# Designing a nanobody against a Rhodobacterales Tat pathway signal sequence domain protein

The target is a Tat pathway signal sequence domain protein from Rhodobacterales, possibly one domain of it.

Target sequence: MRAFLTATLIAALPLGVAAQEAPRPLIIELNRIVPLEGACRLTFMAQNNMDVDVAQIVFETVLFTTQGGVERLTLFDMGTLPTARPRVREFDMPGLACEDLGRVLFNGVDTCTGDGLDATMCEGALSPVSRVDSVEVIG

Starting nanobody, numbered sequentially along the chain: EVQLVESGGGLVQAGESLRLSCAASGSISSFHLLGWYRQPPGKQREGVAAILGSGTILYAESVKGRFAISKANAKNTVYLQMNSLRPEDTAVYYCKVSESGGSYWGQGTQVTVSS

In silico complex, binder last:
């Protein structure tokens, strides 16, 4: 008795299923805010989990008040971010009361340099994080 | 690739107005930010006014109610109307266009406001 097993060849079609997003490797964390006389100090921790050192990165940044209004437009120059080595950067915002800060938006990457890097790659790699419960960080 | 050329700067007296123009070599209908920054003497470059890709308009607190940003897409031009000028508005004014993958800066135009 010959049983013909019809092997249905299921061609693995490249499905139109959206690929799952990998965790973004350039972590920029607002770590703390400190009231100063006449200013608010923002402390960021940067963790570059990419495979390439960042020679310089500058963020086009917008600050918002707790009431959702724009407070200012600024540039945050994070400088050099070696792979897997955390860096801390502080920015003093004159005329900002820390209790009035509600949100930090990284609106884009102004500059990003490194071997094989450009601003598009750095934008796509950005993972904004906040450890400050009163301040949202987005980008 | 977008090239930006500012014009309309000059010397004016306090209380007067100026209108800055920024001519772009390419379309400005798709962007993350269209805006104006300035660099006062001996200070870092600071944001003045911007239009975000969402249409949201931003102003520095020091210029709110005095300055107005606008654009004309058909002319690929961004404008800054500066009213009630003060000596502290003295700076080199730069136009910026940001899009996915980077930003473009103009060469700057000097604005000097005498008291």

All structures and binding changes here are computed predictions, and none has been confirmed by measurement.

## 1. Mutant L52->F

As long as L52->F is included, the binder is predicted to underperform the parent sequence. L52, in the binder's CDR2, only grazes target N107. The mutant cannot be placed reliably on the target, so the cause is uncertain, though a rigid aromatic ring may need more room than leucine.

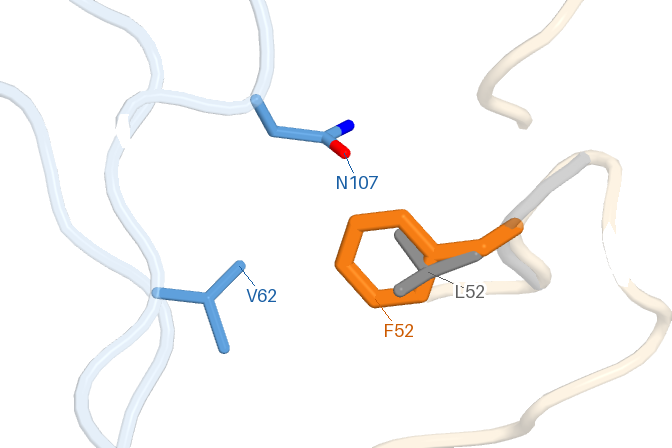
L52->F overlaid on the parent's pose near target V62 and N107, with the old side chain gray, the new one orange and target residues blue. Each close-up shows one of several predicted models, with close polar atoms joined by dashes; some don't hold up in repeat predictions, and the text doesn't count them.

## 2. Mutant G101->Q

Were the binder to take on G101->Q, the predicted result would be weaker binding. G101, in CDR3, makes a backbone hydrogen bond to T120 in a target helix, and the mutant has no dependable pose. Glycine may allow a close approach or a backbone bend that glutamine hinders.

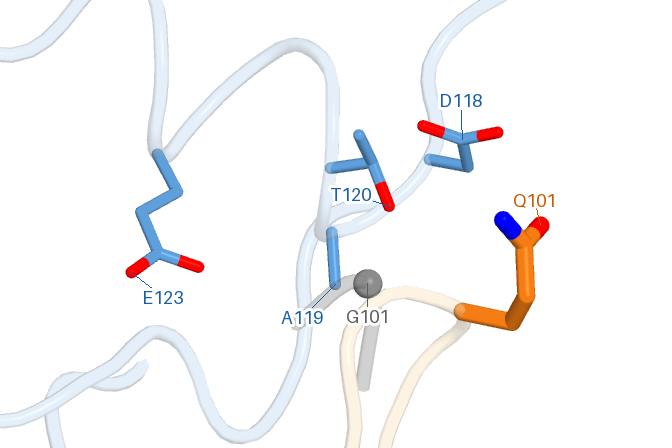
G101->Q beside target D118, A119, T120 and E123.

## 3. Mutant S103->K

Swapped into the parent sequence, S103->K impairs predicted binding. This CDR3 serine hydrogen-bonds to both the backbone and the side chain of target D110. Lysine offers a complementary charge, yet leaves the pose uncertain. A short hydroxyl probably fits here in a way that a long amine cannot.

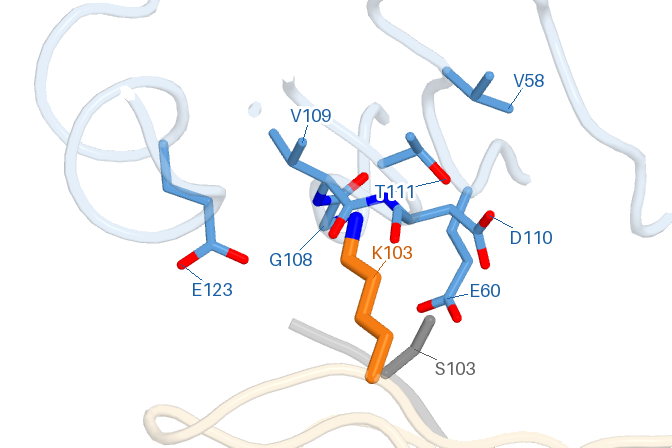
S103->K overlaid on the parent's pose, near target E60, V109, D110 and T111.

## 4. Mutant G101->H

With G101->H included, the binder is expected to fall behind the parent sequence. Glycine's backbone bond to target T120 cannot be confirmed in the mutant, whose placement is unreliable. Histidine and glutamine differ in shape but fare alike, suggesting that this spot has little room for a sizeable side chain.

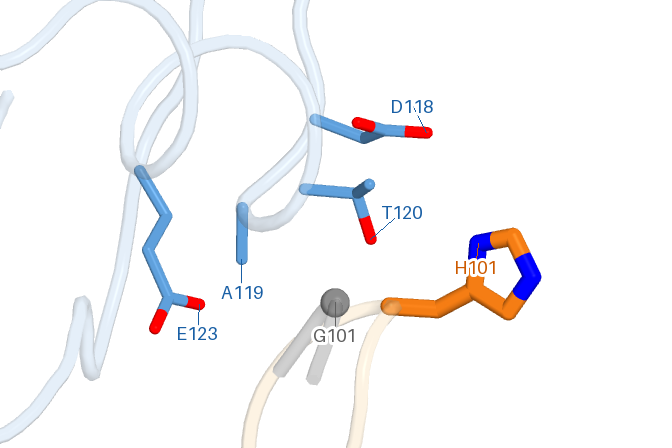
G101->H beside target D118, A119, T120 and E123.

## 5. Mutant G102->S

If the binder took on G102->S, it would be predicted to lose binding strength. G102, in CDR3, brushes target V109 and A119, and the serine mutant gives no trustworthy pose. Such light contact explains little, but the loop may rely on glycine's flexibility.

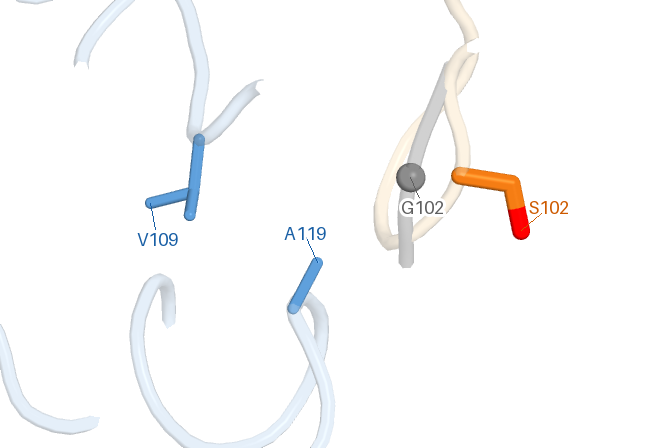
G102->S near target V109 and A119.

## 6. Mutant S54->D

Introduced into the parent sequence, S54->D boosts predicted binding. Neither serine nor aspartate at this CDR2 position makes steady contact with the target, so the contacts do not explain the gain. The mutant becomes the new parent sequence.

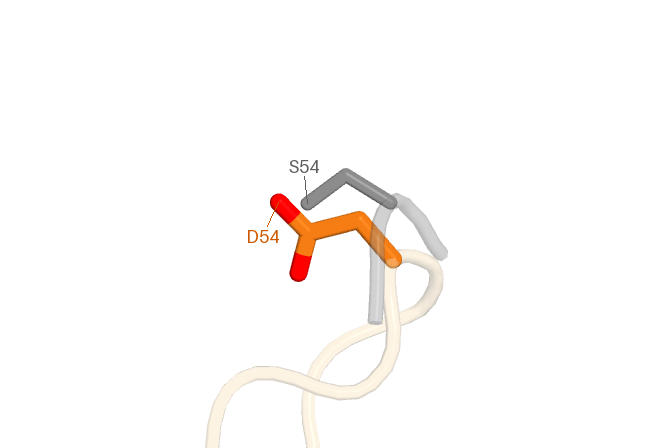
S54->D, with no target residue close enough to be drawn.

## 7. Mutant S103->L

As long as it carries S103->L, the binder is predicted to trail the parent sequence by a wide margin. Serine rests against target D110 and hydrogen-bonds to it, while the leucine mutant has no reliable pose. Leucine's side chain cannot form hydrogen bonds and, like lysine's, is probably too large for the site.

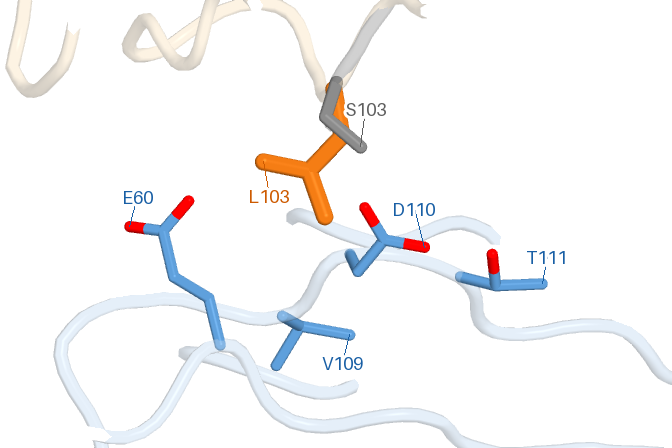
S103->L overlaid on the parent's pose, near target E60, V109, D110 and T111.

## 8. Mutant H32->R

Were the binder to take on H32->R, the result would be a large improvement in predicted binding. H32, in CDR1, only skims target E60, N107, G108 and E123. Arginine lies against the strand residues N107 and G108 and forms a salt bridge with E123 in the helix. Its reach and positive charge likely turn loose proximity into a firm contact. The parent sequence now carries both S54->D and H32->R.

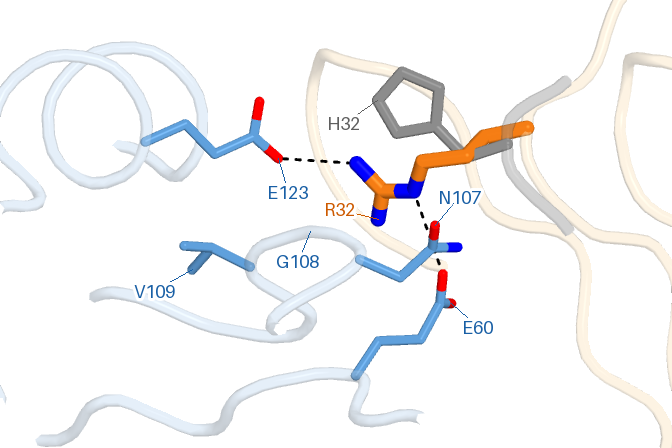
H32->R among target E60, N107, G108, V109 and E123.

## 9. Mutant S100->P

Swapped into the parent sequence, S100->P leaves predicted binding about the same. S100, in CDR3, hydrogen-bonds to target E123 in the starting design, but in the current parent it only brushes T120 and E123. Proline does likewise, so the hydroxyl seems dispensable. The parent keeps serine.

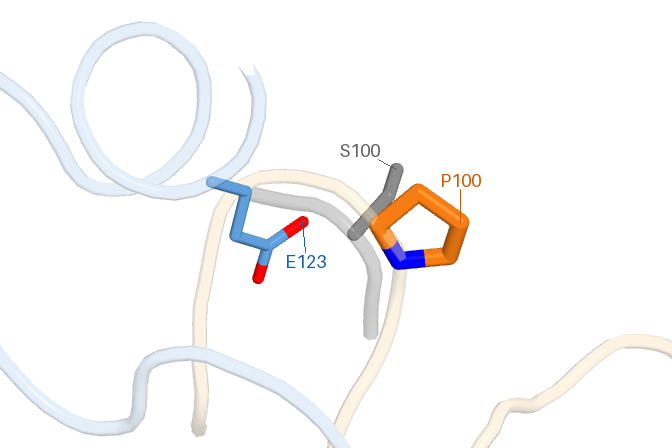
S100->P near target E123.

## 10. Mutant L33->I

With L33->I in place, the binder is expected to fall far short of the parent sequence. L33, in CDR1, nestles against the target's strand residues E60 and L73, whereas the mutant cannot be positioned with confidence. Isoleucine is just as large and hydrophobic but branches nearer the backbone, so exact shape appears to matter.

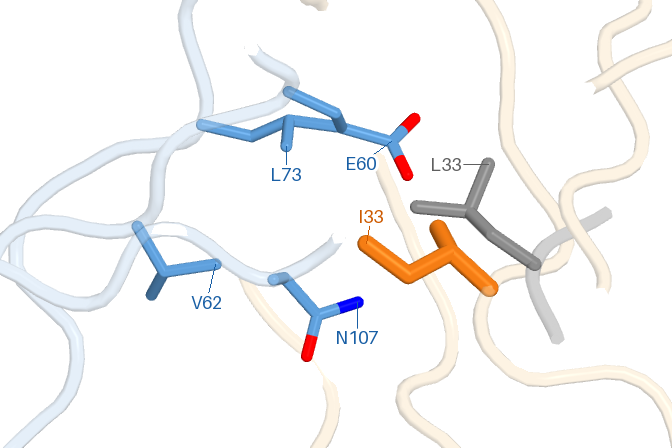
L33->I near target E60, V62, L73 and N107.

## 11. Mutant L33->H

Were L33->H adopted, the predicted result would be a large loss of binding. Histidine gains a hydrogen bond to target E60 but gives up leucine's packing against E60 and L73. The binder's framework residue Y37 also loses contact with L73. The polar bond apparently cannot repay the disruption of this hydrophobic cluster.

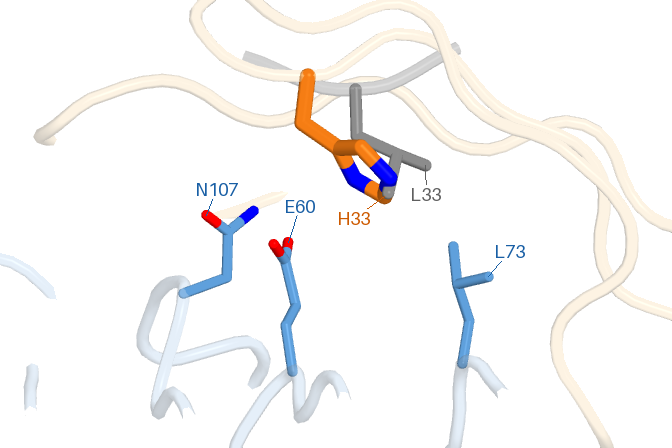
L33->H near target E60, L73 and N107.

## 12. Mutant L33->E

Placed in the parent sequence, L33->E sharply impairs predicted binding. Glutamate still lies against target E60, but this brings negative charges together. Both position 33 and the binder's Y37 lose contact with target L73. Repulsion probably compounds the loss of leucine's fit.

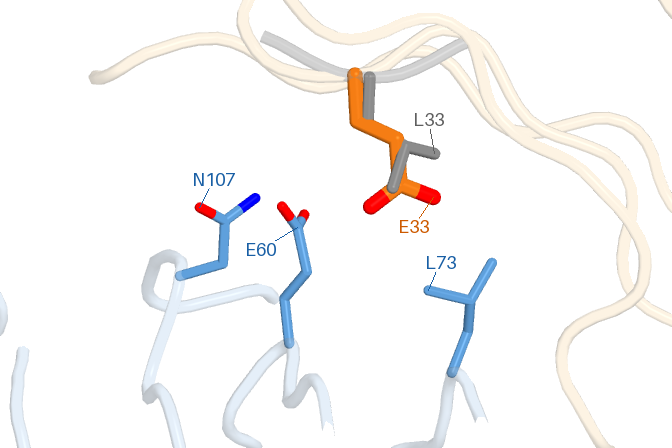
L33->E near target E60, L73 and N107.

## 13. Mutant L33->G

As long as L33->G is included, the binder is predicted to bind far more weakly than the parent sequence. Glycine removes the side chain that meets target E60 and L73, and no convincing pose emerges. Together, the replacements at this position suggest a need for both leucine's nonpolar bulk and its shape.

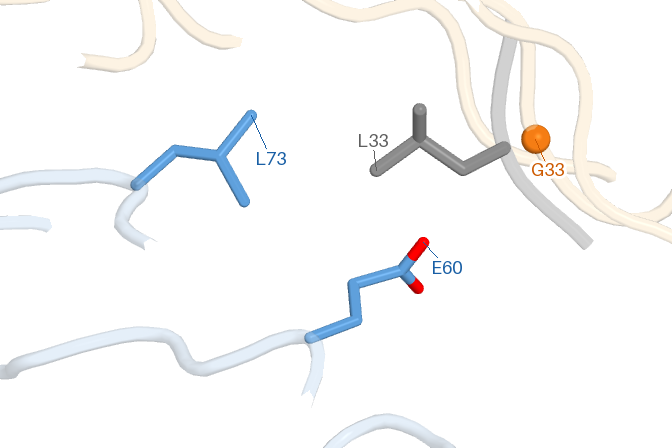
L33->G overlaid on the parent's pose, near target E60 and L73.

## 14. Mutant G102->D

If the binder took on G102->D, its predicted binding would drop steeply. Glycine lightly touches target V109, D110 and A119, while aspartate only grazes T120. Next door, the binder's S103 loses its hydrogen bond to D110. Since serine at 102 also fares poorly, an added side chain may displace the loop, and a negative charge near D110 could make matters worse.

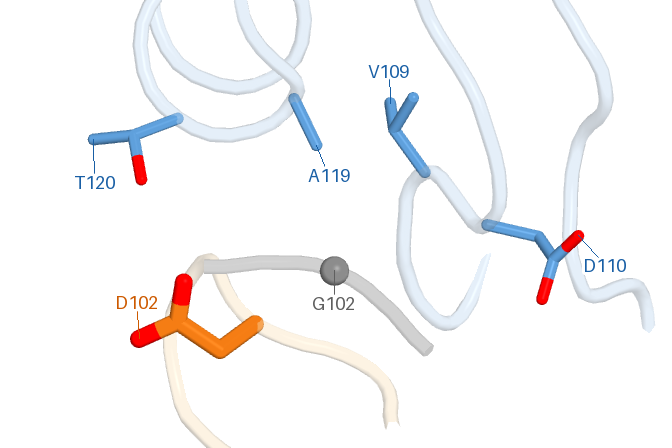
G102->D near target V109, D110, A119 and T120.

## 15. Mutant R32->S

Swapped into the parent sequence, R32->S weakens predicted binding. Arginine's salt bridge to target E123 and its packing against N107 and G108 give way to faint contact with E60 and N107. The binder's S103 also stops resting against D110. Serine is presumably too short to bridge strand and helix, and it has no charge to offer.

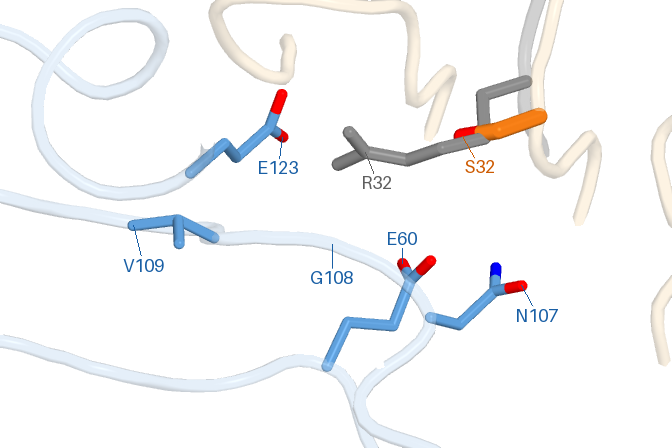
R32->S among target E60, N107, G108, V109 and E123.

## 16. Mutant S98->N

With S98->N included, the binder is expected to underperform the parent sequence badly. S98, in CDR3, hydrogen-bonds to target E60. Asparagine merely leans on E60 and bonds to the backbone of V109 instead. Hydrogen bonds are not interchangeable, and the small hydroxyl aimed at E60 seems to be the better fit.

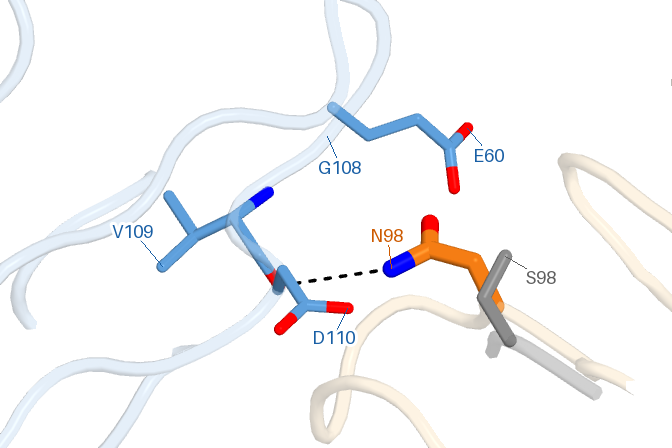
S98->N near target E60, G108, V109 and D110.

## 17. Mutant R32->G

Were the binder to take on R32->G, the result would be a large predicted loss of binding. The salt bridge to target E123 and the packing against N107 and G108 vanish, leaving a slight touch on N107. The binder's Y37 gains a hydrogen bond to target E60, but S103 loses its packing against D110. The drop exceeds that with serine, perhaps because glycine also loosens CDR1.

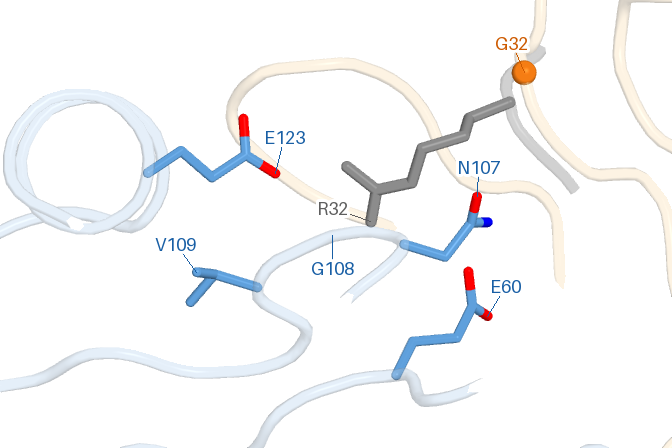
R32->G among target E60, N107, G108, V109 and E123.

## 18. Mutant S100->G

Introduced into the parent sequence, S100->G makes little difference to predicted binding. Serine skims target T120 and E123, and glycine skims only T120. Rigid proline and flexible glycine are both tolerated, so this side chain probably contributes little. The parent sequence stays unchanged.

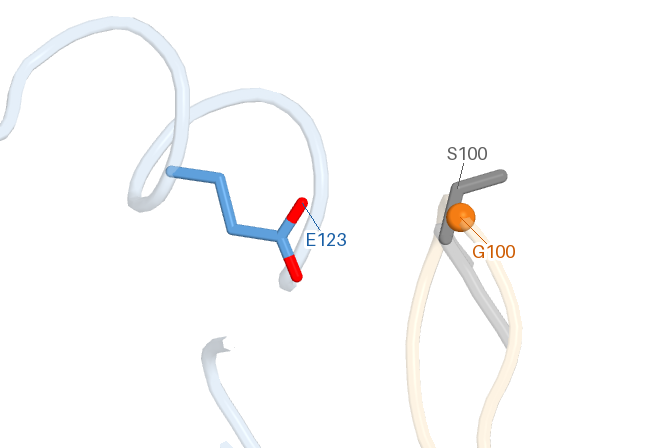
S100->G near target E123.

## The best design and what the target wants

The best design carries S54->D and H32->R. It has a confidently modelled interface and is predicted to bind far better than the starting nanobody.

Final sequence: EVQLVESGGGLVQAGESLRLSCAASGSISSFRLLGWYRQPPGKQREGVAAILGDGTILYAESVKGRFAISKANAKNTVYLQMNSLRPEDTAVYYCKVSESGGSYWGQGTQVTVSS

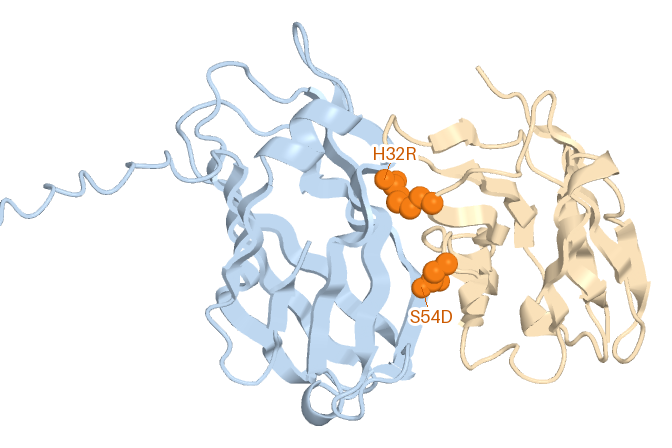
The final complex, with the target pale blue, the binder pale orange and the side chains that differ from the start as orange spheres.

The predictions favor a binder that covers the target's hydrophobic patch at L73, L75 and V70. Binder L33, Y37, L58 and W105 do this, while the backbone of binder G47 hydrogen-bonds to that of target L73. Of these binder positions only 33 is varied, and leucine there is strongly preferred over isoleucine, histidine, glutamate and glycine.

Around that patch, the predictions favor well-placed partners for the target's acidic residues. A long, positive arginine at binder position 32 reaches target E123 while lying across N107 and G108. Binder K96, which is never varied, forms salt bridges with target E60 and D110. Small hydroxyls suit binder positions 98 and 103, facing E60 and D110 respectively, and W105 also hydrogen-bonds to D110.

In the rest of CDR3, glycine is preferred at 101 and 102, while position 100 accepts serine, proline or glycine. In CDR2, leucine is favored over phenylalanine at 52, and aspartate at 54 helps for reasons the contacts do not reveal. The predictions argue against shortening R32, reshaping L33, bringing negative charge close to target E60 or D110, and enlarging binder residues 98 and 101 to 103, even when the new side chain offers a hydrogen bond or a complementary charge.